The target is a DUF4232 domain-containing protein from Micromonospora.

Target sequence: MRIILQNRGDQACWLQGYPGVDGLDRAGRTLAHAKRTPHGYLGGIRGDEPARVLLAPGELASALVEALAFRAGDGGACEPYASLLVTAPDETRSVRLRWSTDGCSALEVHPVVAGTTGRSG

Starting nanobody, numbered sequentially like the target: EVQLVESGGGLVQPGGSLRLSCAASGRTSSIYLMAWFRQAPGQEREFVAGIFSLGGATLYADSVRGRFTNSRDNSKNTLYLQMNSLRAEDTAVYYCAASVRTGPFIEGSEDFFNYWGQGTLVTVSS

The two are predicted to dock like this:
């Protein structure tokens, strides 16, 4: 799953680091804080350090969110997160968005990269 | 208060093409992101393609990348989806959606979108 961010300003800007991502239940209670990892199964960055991303006005950056569709460890079924609480890097305002996939454990988020794939290189 | 009306759905053979339209009316100047979703029988609705009002940047689901093209005519407040190389699995009701929300978008999140059309049926069949 990808988080998409846009430079809405009229000048180029820099973006760096990880979005904040929490997995929530149907009542909005926090079930998990996404672990910040440089990459995972679906992609991310090479190396350990998030690079700065330069965005011209209107350009997009992205970050990958990954989760397992089963309990880590024993592979049993688990209840999917109902929604995610997402905060852009270096921002304090969060948005809550319905999660419509079956991810339910081992929540991870990867660094922002340029473009829409959530992968650098 | 935004209203969205889709058109252009129909029956097409595999490998064929269709162009969907979504006419937006009302307070359209506040729209940040317009998108197409689709729902096949017995499946959950899924994101297909999006286009941001600022700069016209586009976003595609992996299943349609390279085959579908999203575009917008701002003078007519109309979103288009050009669908090429159609396959049976593209059969679905296609919905136009619009968002006035700003901030991070999670691909596939329906809650990001404030306004929805009624849908137009696309059937890909021999």
């Amino acid at each position: 799953m990808r988080i998409i961010l846009q430079n809405r300003g009229d000048q180029a800007c820099w973006l760096q680091g990880y979005p904040g991502v929490d997995g929530l239940d149907r009542a909005g209670r926090t079930l998990a804080h996404a672990k910040r990892t440089p990459h995972g199964y679906l992609g991310g960055i090479r190396g350990d350090e998030p690079a700065r991303v330069l965005l011209a006005p209107g350009e997009l950056a992205s970050a990958l969110v990954e989760a397992l569709a089963f309990r880590a460890g024993d592979g049993g079924a688990c209840e999917p997160y109902a929604s995610l609480l997402v905060t852009a890097p270096d921002e304090t305002r969060s948005v809550r968005l319905r999660w419509s996939t079956d991810g339910c454990s081992a929540l991870e988020v990867h660094p922002v990269v340029a473009g829409t794939t959530g992968r650098s290189g | 208060e935004v209203q969205l009306v889709e058109s252009g759905g129909g029956l097409v053979q595999p490998g064929g093409s269709l162009r969907l339209s979504c006419a937006a009316s009302g307070r359209t100047s506040s729209i940040y992101l317009m998108a197409w979703f689709r729902q096949a029988p017995g499946q959950e609705r899924e994101f297909v393609a999006g286009i941001f009002s600022l700069g016209g940047a586009t976003l595609y689901a992996d299943s349609v990348r390279g085959r579908f093209t999203n575009s917008r005519d701002n003078s007519k407040n109309t979103l288009y989806l050009q669908m090429n190389s159609l396959r049976a699995e593209d059969t679905a009701v296609y919905y136009c959606a619009a968002s006035v929300r700003t901030g991070p978008f999670i691909e596939g999140s329906e809650d990001f979108f404030n306004y929805w059309g009624q849908g137009t049926l696309v059937t890909v069949s021999s």

All structures and binding effects described here are computed predictions rather than measurements.

## Candidate 1: G108R

Is G108R, in the binder's CDR3, tolerated without loss of affinity?

Prediction: No, affinity is expected to fall. Gly108 only grazes the target's Ser100, and with arginine there the complex cannot be modelled with confidence. A long, positively charged side chain may be hard to accommodate so near the target's N-terminus and Arg2. The starting design remains the current lead.

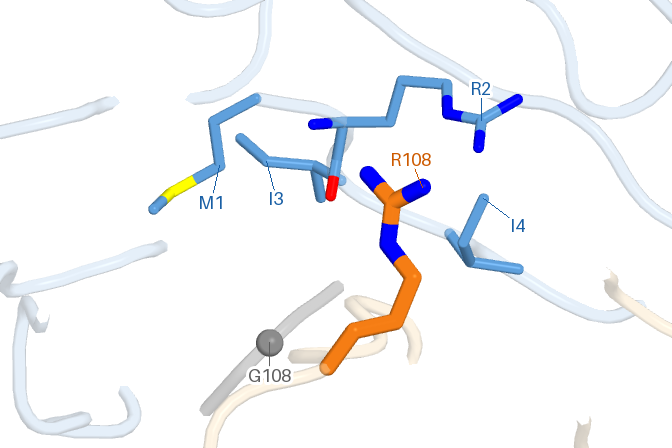
G108R overlaid on the starting pose near target Met1 to Ile4, with the old side chain gray, the new one orange and target residues blue. Each close-up shows one of several predicted models, with close polar atoms joined by dashes; the description keeps to bonds found in a majority of the models.

## Candidate 2: I106L

Is the I106L variant, also edited in CDR3, likely to gain or lose affinity?

Prediction: It is likely to gain affinity. Ile106 rests on a hydrophobic patch formed by the target's Met1, Leu84, Val86 and Leu97. Leucine lets go of Val86 and keeps the rest, so added contacts do not explain the gain. Its branch point lies farther from the backbone, which may fit the patch more comfortably. I106L is carried forward.

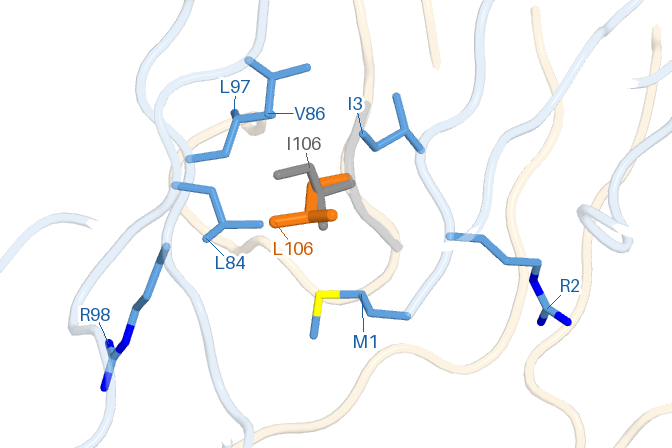
I106L with target Met1, Leu84, Val86 and Leu97.

## Candidate 3: T58N

Is the T58N variant, edited in CDR2, a poorer binder than the current lead?

Prediction: No, it is modelled as about equivalent. Thr58 just brushes the target's Leu60 and Thr116, and asparagine brushes only Thr116. Exchanging small polar residues at the fringe of the interface probably matters little. The edit is not kept.

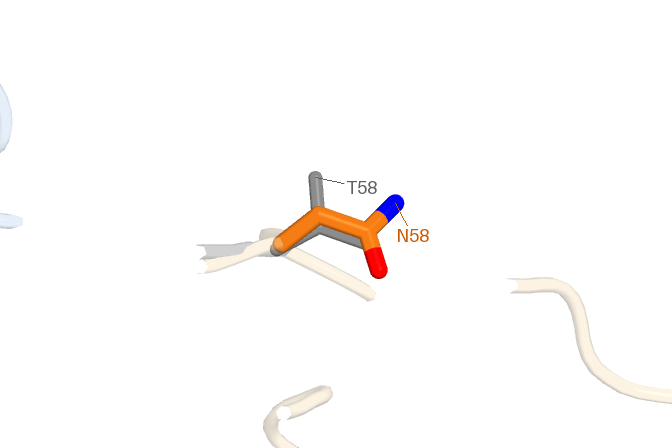
T58N, with no target residue near enough to be drawn.

## Candidate 4: G108H/D111N

Is the CDR3 pair G108H/D111N tolerated without loss of affinity?

Prediction: Yes, and computed affinity even improves. Where Gly108 hardly reached the target, histidine lies against its Met1. In the current lead, Asp111 leans on the target's Arg98. Asparagine keeps that contact, adds one with Leu97 and hydrogen bonds to the backbone of Arg96 and Arg98. Unlike aspartate, its amide can donate hydrogen bonds as well as accept them, which may suit this strand.

The gain comes despite the loss of a hydrogen bond from binder Tyr32 to target Gln6 and a salt bridge from binder Asp62 to target Arg2. Neither edit can be credited alone, and both are carried forward.

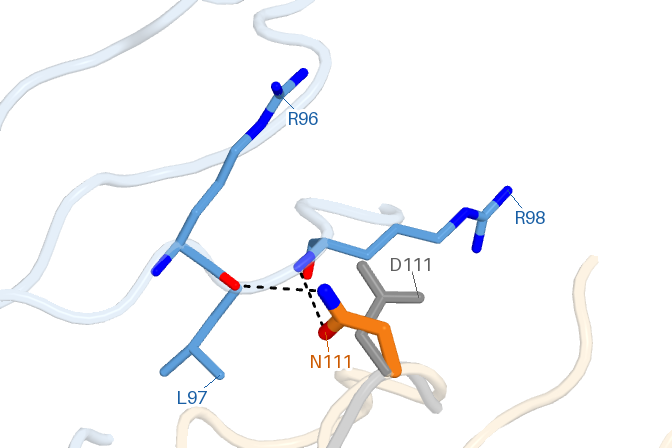
The D111N edit beside target Arg96, Leu97 and Arg98.

## Candidate 5: F52W

Is the F52W variant, edited in CDR2, likely to gain or lose affinity?

Prediction: A gain is likely. Phe52 covers the target's Ile4, Gln6 and Leu60, and tryptophan meets the same residues. With no new partner to account for the improvement, a reasonable inference is that the broader ring covers this strand surface more fully. F52W joins the current lead.

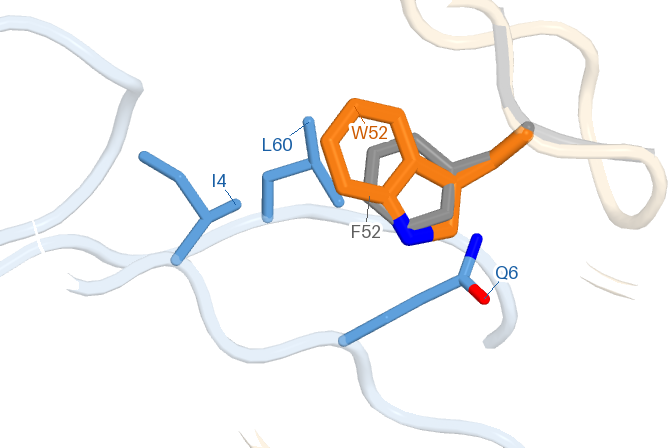
F52W with target Ile4, Gln6 and Leu60.

## Candidate 6: L106T

Is the L106T variant a poorer binder than the current lead?

Prediction: Yes, it is modelled as much poorer. Leu106 nestles among the target's Met1, Leu84 and Leu97, whereas threonine finds no lasting partner and the binder changes position. Binder Glu107 loses its backbone hydrogen bond and packing with target Arg2, and binder Glu44 loses its salt bridge to target Arg98. Threonine is probably too short and polar to anchor the loop on this greasy patch. Leu106 stays.

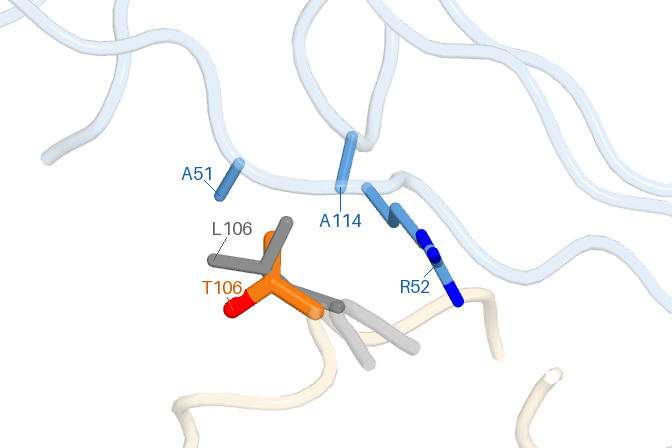
L106T, with the current lead overlaid on the candidate's pose, near target Ala51, Arg52 and Ala114.

## Candidate 7: L59G

Is L59G, in CDR2, tolerated without loss of affinity?

Prediction: No, expected affinity drops sharply. Leu59 sits against the target's Ile4 and Thr116, and the glycine variant yields no reliable binding arrangement. Removing the side chain presumably strips away hydrophobic packing, and it may also loosen the neighboring binder Tyr60, whose backbone hydrogen bonds to target Arg2. The edit is dropped.

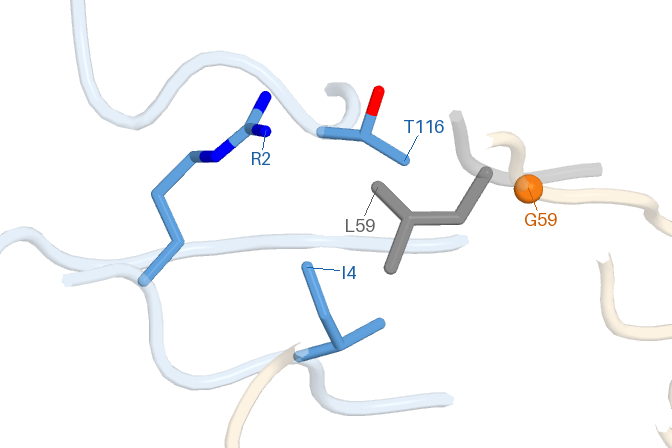
L59G with target Arg2, Ile4 and Thr116.

## Candidate 8: N111E

Is the N111E variant likely to gain or lose affinity?

Prediction: It is likely to lose a great deal. Glutamate keeps Asn111's packing and backbone hydrogen bond with the target's Arg98, but gives up the bond to Arg96 and the contact with Leu97. Binder Ser109 also loses its hydrogen bond to the Arg98 backbone.

An acid might look attractive beside these arginines, yet no salt bridge appears at this position. A short, neutral amide seems better matched to the strand's backbone, and Asn111 stays.

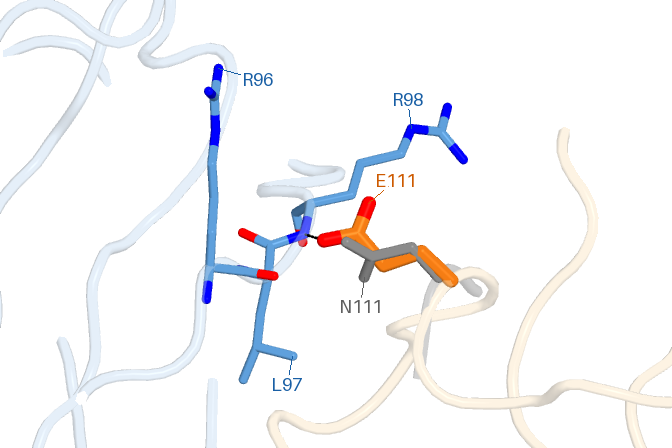
N111E beside target Arg96, Leu97 and Arg98.

## Candidate 9: Y32R/T102M

Is the Y32R/T102M variant, edited in CDR1 and CDR3, a poorer binder than the current lead?

Prediction: Yes, it is computed to be far poorer. Tyr32 and Thr102 both rest against the target's Arg8, and neither replacement holds a consistent contact. The binder moves, pulling its His108 off target Met1 and its Asn111 off target Leu97 and Arg98. Arginine at 32 might repel Arg8, or methionine might crowd it, but the effects cannot be separated. Neither edit is kept.

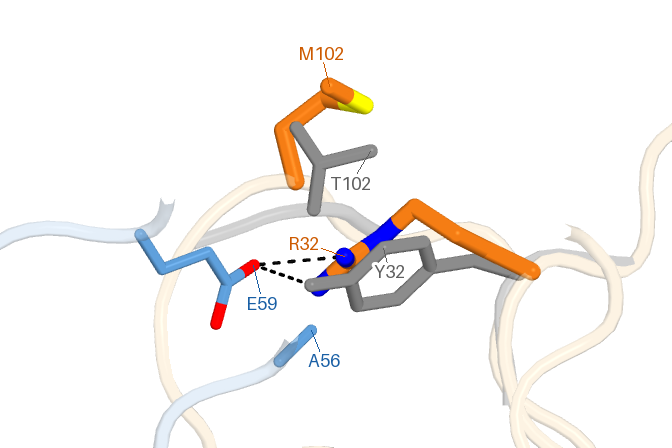
Y32R/T102M, with the current lead overlaid on the candidate's pose, near target Ala56 and Glu59.

## Candidate 10: L106Y

Is L106Y tolerated without loss of affinity?

Prediction: No, much of the modelled affinity is lost. Like Leu106, tyrosine touches the target's Met1 and Leu97, but it trades Leu84 for Trp99. A new hydrogen bond from binder Arg101 to the backbone of target Arg96 does not compensate. Together with the threonine result, this suggests that the patch prefers a medium-sized aliphatic side chain that reaches Leu84, as leucine and isoleucine both do. The current lead is unchanged.

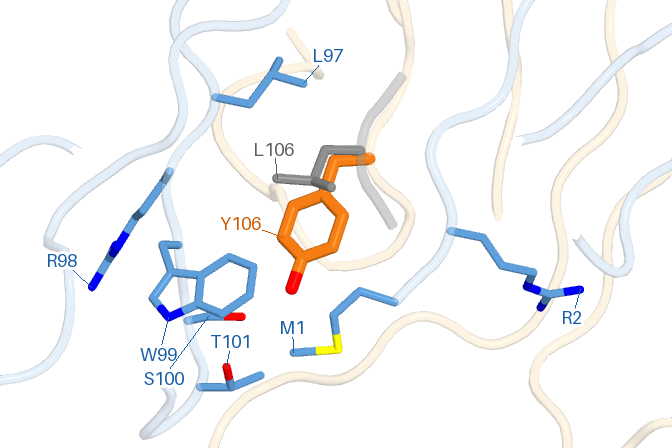
L106Y with target Met1, Leu97, Trp99 and nearby residues.

## Candidate 11: H108W

Is the H108W variant likely to gain or lose affinity?

Prediction: A large loss is likely. His108 lies against the target's Met1, while tryptophan leaves the binder without a dependable placement. Glycine and histidine are accommodated here and arginine and tryptophan are not, so space is probably limited. His108 is retained.

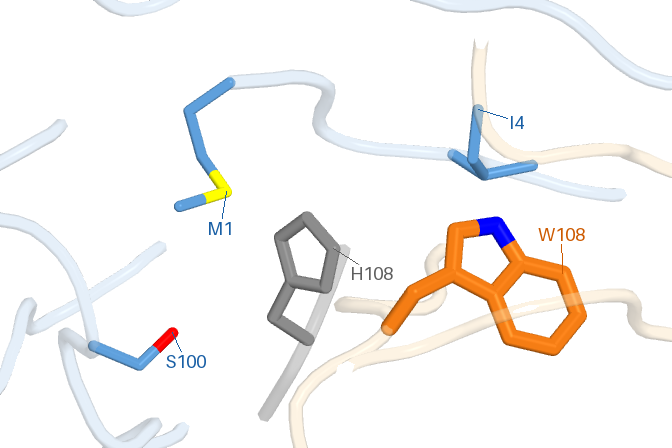
H108W overlaid on the current lead's pose, near target Met1, Ile4 and Ser100.

## Candidate 12: Y32T/L59Q

Is the Y32T/L59Q variant a poorer binder than the current lead?

Prediction: Yes, it is expected to be much poorer. In the current lead, Tyr32 meets the target's Arg8, and Leu59 meets its Ile4 and Thr116. With both replaced, no trustworthy complex emerges. Threonine may be too short to reach Arg8, and glutamine may be too polar for Ile4, but either edit or both could be responsible. Both are discarded.

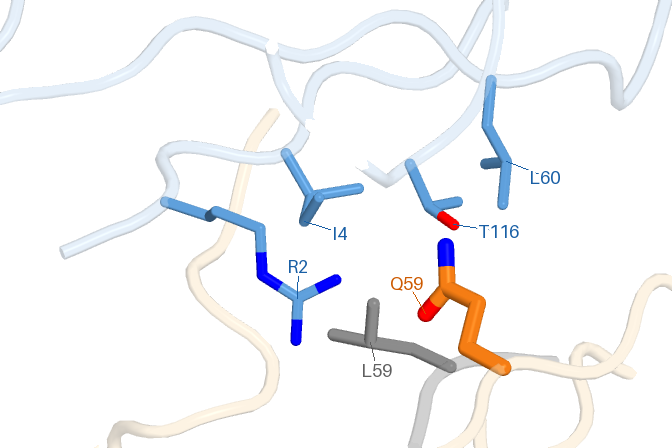
The L59Q edit with target Arg2, Ile4, Leu60 and Thr116.

## Candidate 13: F105L

Is F105L, in CDR3, tolerated without loss of affinity?

Prediction: No, computed affinity falls steeply. Phe105 forms a backbone-to-backbone hydrogen bond with the target's Ile4 and also presses against that residue. Leucine does both, so the contacts do not explain the loss. The aromatic ring may cover Ile4 better or help hold CDR3 in shape. Phe105 stays.

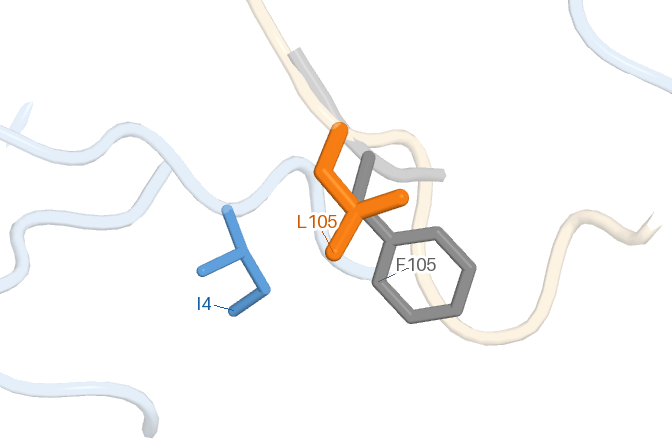
F105L beside target Ile4.

## Candidate 14: L59F

Is the L59F variant likely to gain or lose affinity?

Prediction: It is likely to lose heavily. Leu59 fits against the target's Ile4 and Thr116, but the phenylalanine variant cannot be placed on the target with any certainty. Hydrophobicity alone is apparently not enough. Since glycine also fares badly, as does the pair containing glutamine, this spot seems to need leucine's size and shape. The edit is not adopted.

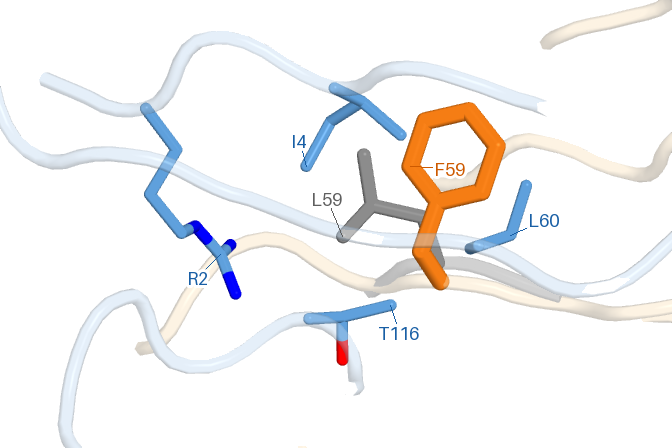
L59F overlaid on the current lead's pose, near target Arg2, Ile4, Leu60 and Thr116.

## Candidate 15: P104R

Is the P104R variant, edited in CDR3, a poorer binder than the current lead?

Prediction: Yes, it is modelled as far poorer. Pro104 tucks against the target's Leu5, Val86 and Val95, and with arginine the predicted complex becomes unreliable. The edit brings a long, charged side chain to a nonpolar surface and removes proline's restraint on the loop, either of which could be costly. Pro104 is kept.

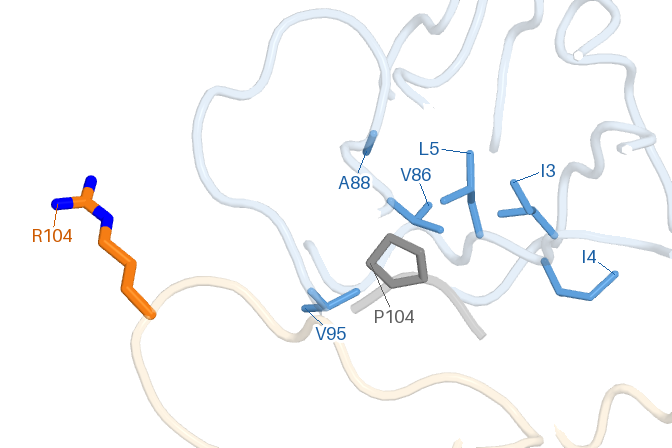
P104R overlaid on the current lead's pose, near target Leu5, Val86, Ala88 and Val95.

## Candidate 16: P104F

Is P104F tolerated without loss of affinity?

Prediction: No, a large drop is expected. Phenylalanine keeps proline's contacts with the target's Leu5, Val86 and Val95 and extends to Ile3, Thr87 and Ala88. Elsewhere, however, binder Asn111 loses its hydrogen bond to the backbone of target Arg96 and its contact with Leu97, and the salt bridge from binder Glu44 to target Arg98 breaks. Extra local contact seems to come at the expense of the wider fit. As with arginine, added bulk or lost rigidity may be the cause. The edit is dropped.

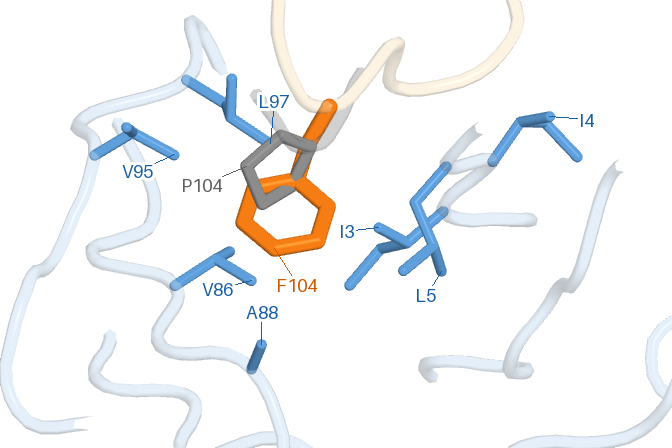
P104F with target Ile3, Leu5, Val86, Ala88 and Val95.

## What the predictions favor

The best design overall is candidate 5, carrying F52W/I106L/G108H/D111N. It is predicted to bind far better than the starting nanobody, through a confidently modelled interface.

Final sequence: EVQLVESGGGLVQPGGSLRLSCAASGRTSSIYLMAWFRQAPGQEREFVAGIWSLGGATLYADSVRGRFTNSRDNSKNTLYLQMNSLRAEDTAVYYCAASVRTGPFLEHSENFFNYWGQGTLVTVSS

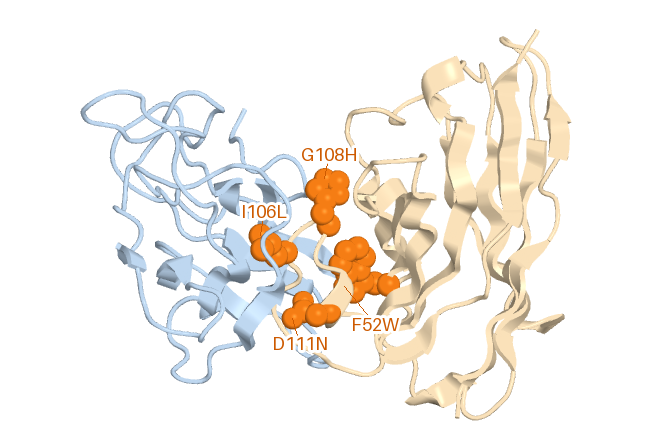
The whole final complex, with the target pale blue, the binder pale orange and the side chains that differ from the start as orange spheres.

The predictions favor a binder whose CDR3 runs along the target's first strand, with Phe105 and Glu107 pairing backbone to backbone with target Ile4 and Arg2, and Glu107 adding a salt bridge to Arg2. The adjoining hydrophobic surface prefers closely fitted side chains: a compact, rigid proline at binder position 104, an aromatic ring at 105 and leucine at 106. Histidine at 108, against target Met1, and asparagine at 111, bonded to the backbone of target Arg96 and Arg98, are favored as a pair.

In CDR2, the models prefer a broad aromatic at 52 over target Ile4, Gln6 and Leu60, and leucine at 59, while position 58 accepts either threonine or asparagine. Binder Tyr32 and Thr102 are best left against target Arg8, although they were only changed in paired edits.

The changes to avoid, on these predictions, are long or bulky side chains at 104 and 108, a small polar residue or an aromatic at 106, leucine at 105, glycine or phenylalanine at 59, and glutamate at 111. Matching size and shape appears to matter more on this target than touching additional residues.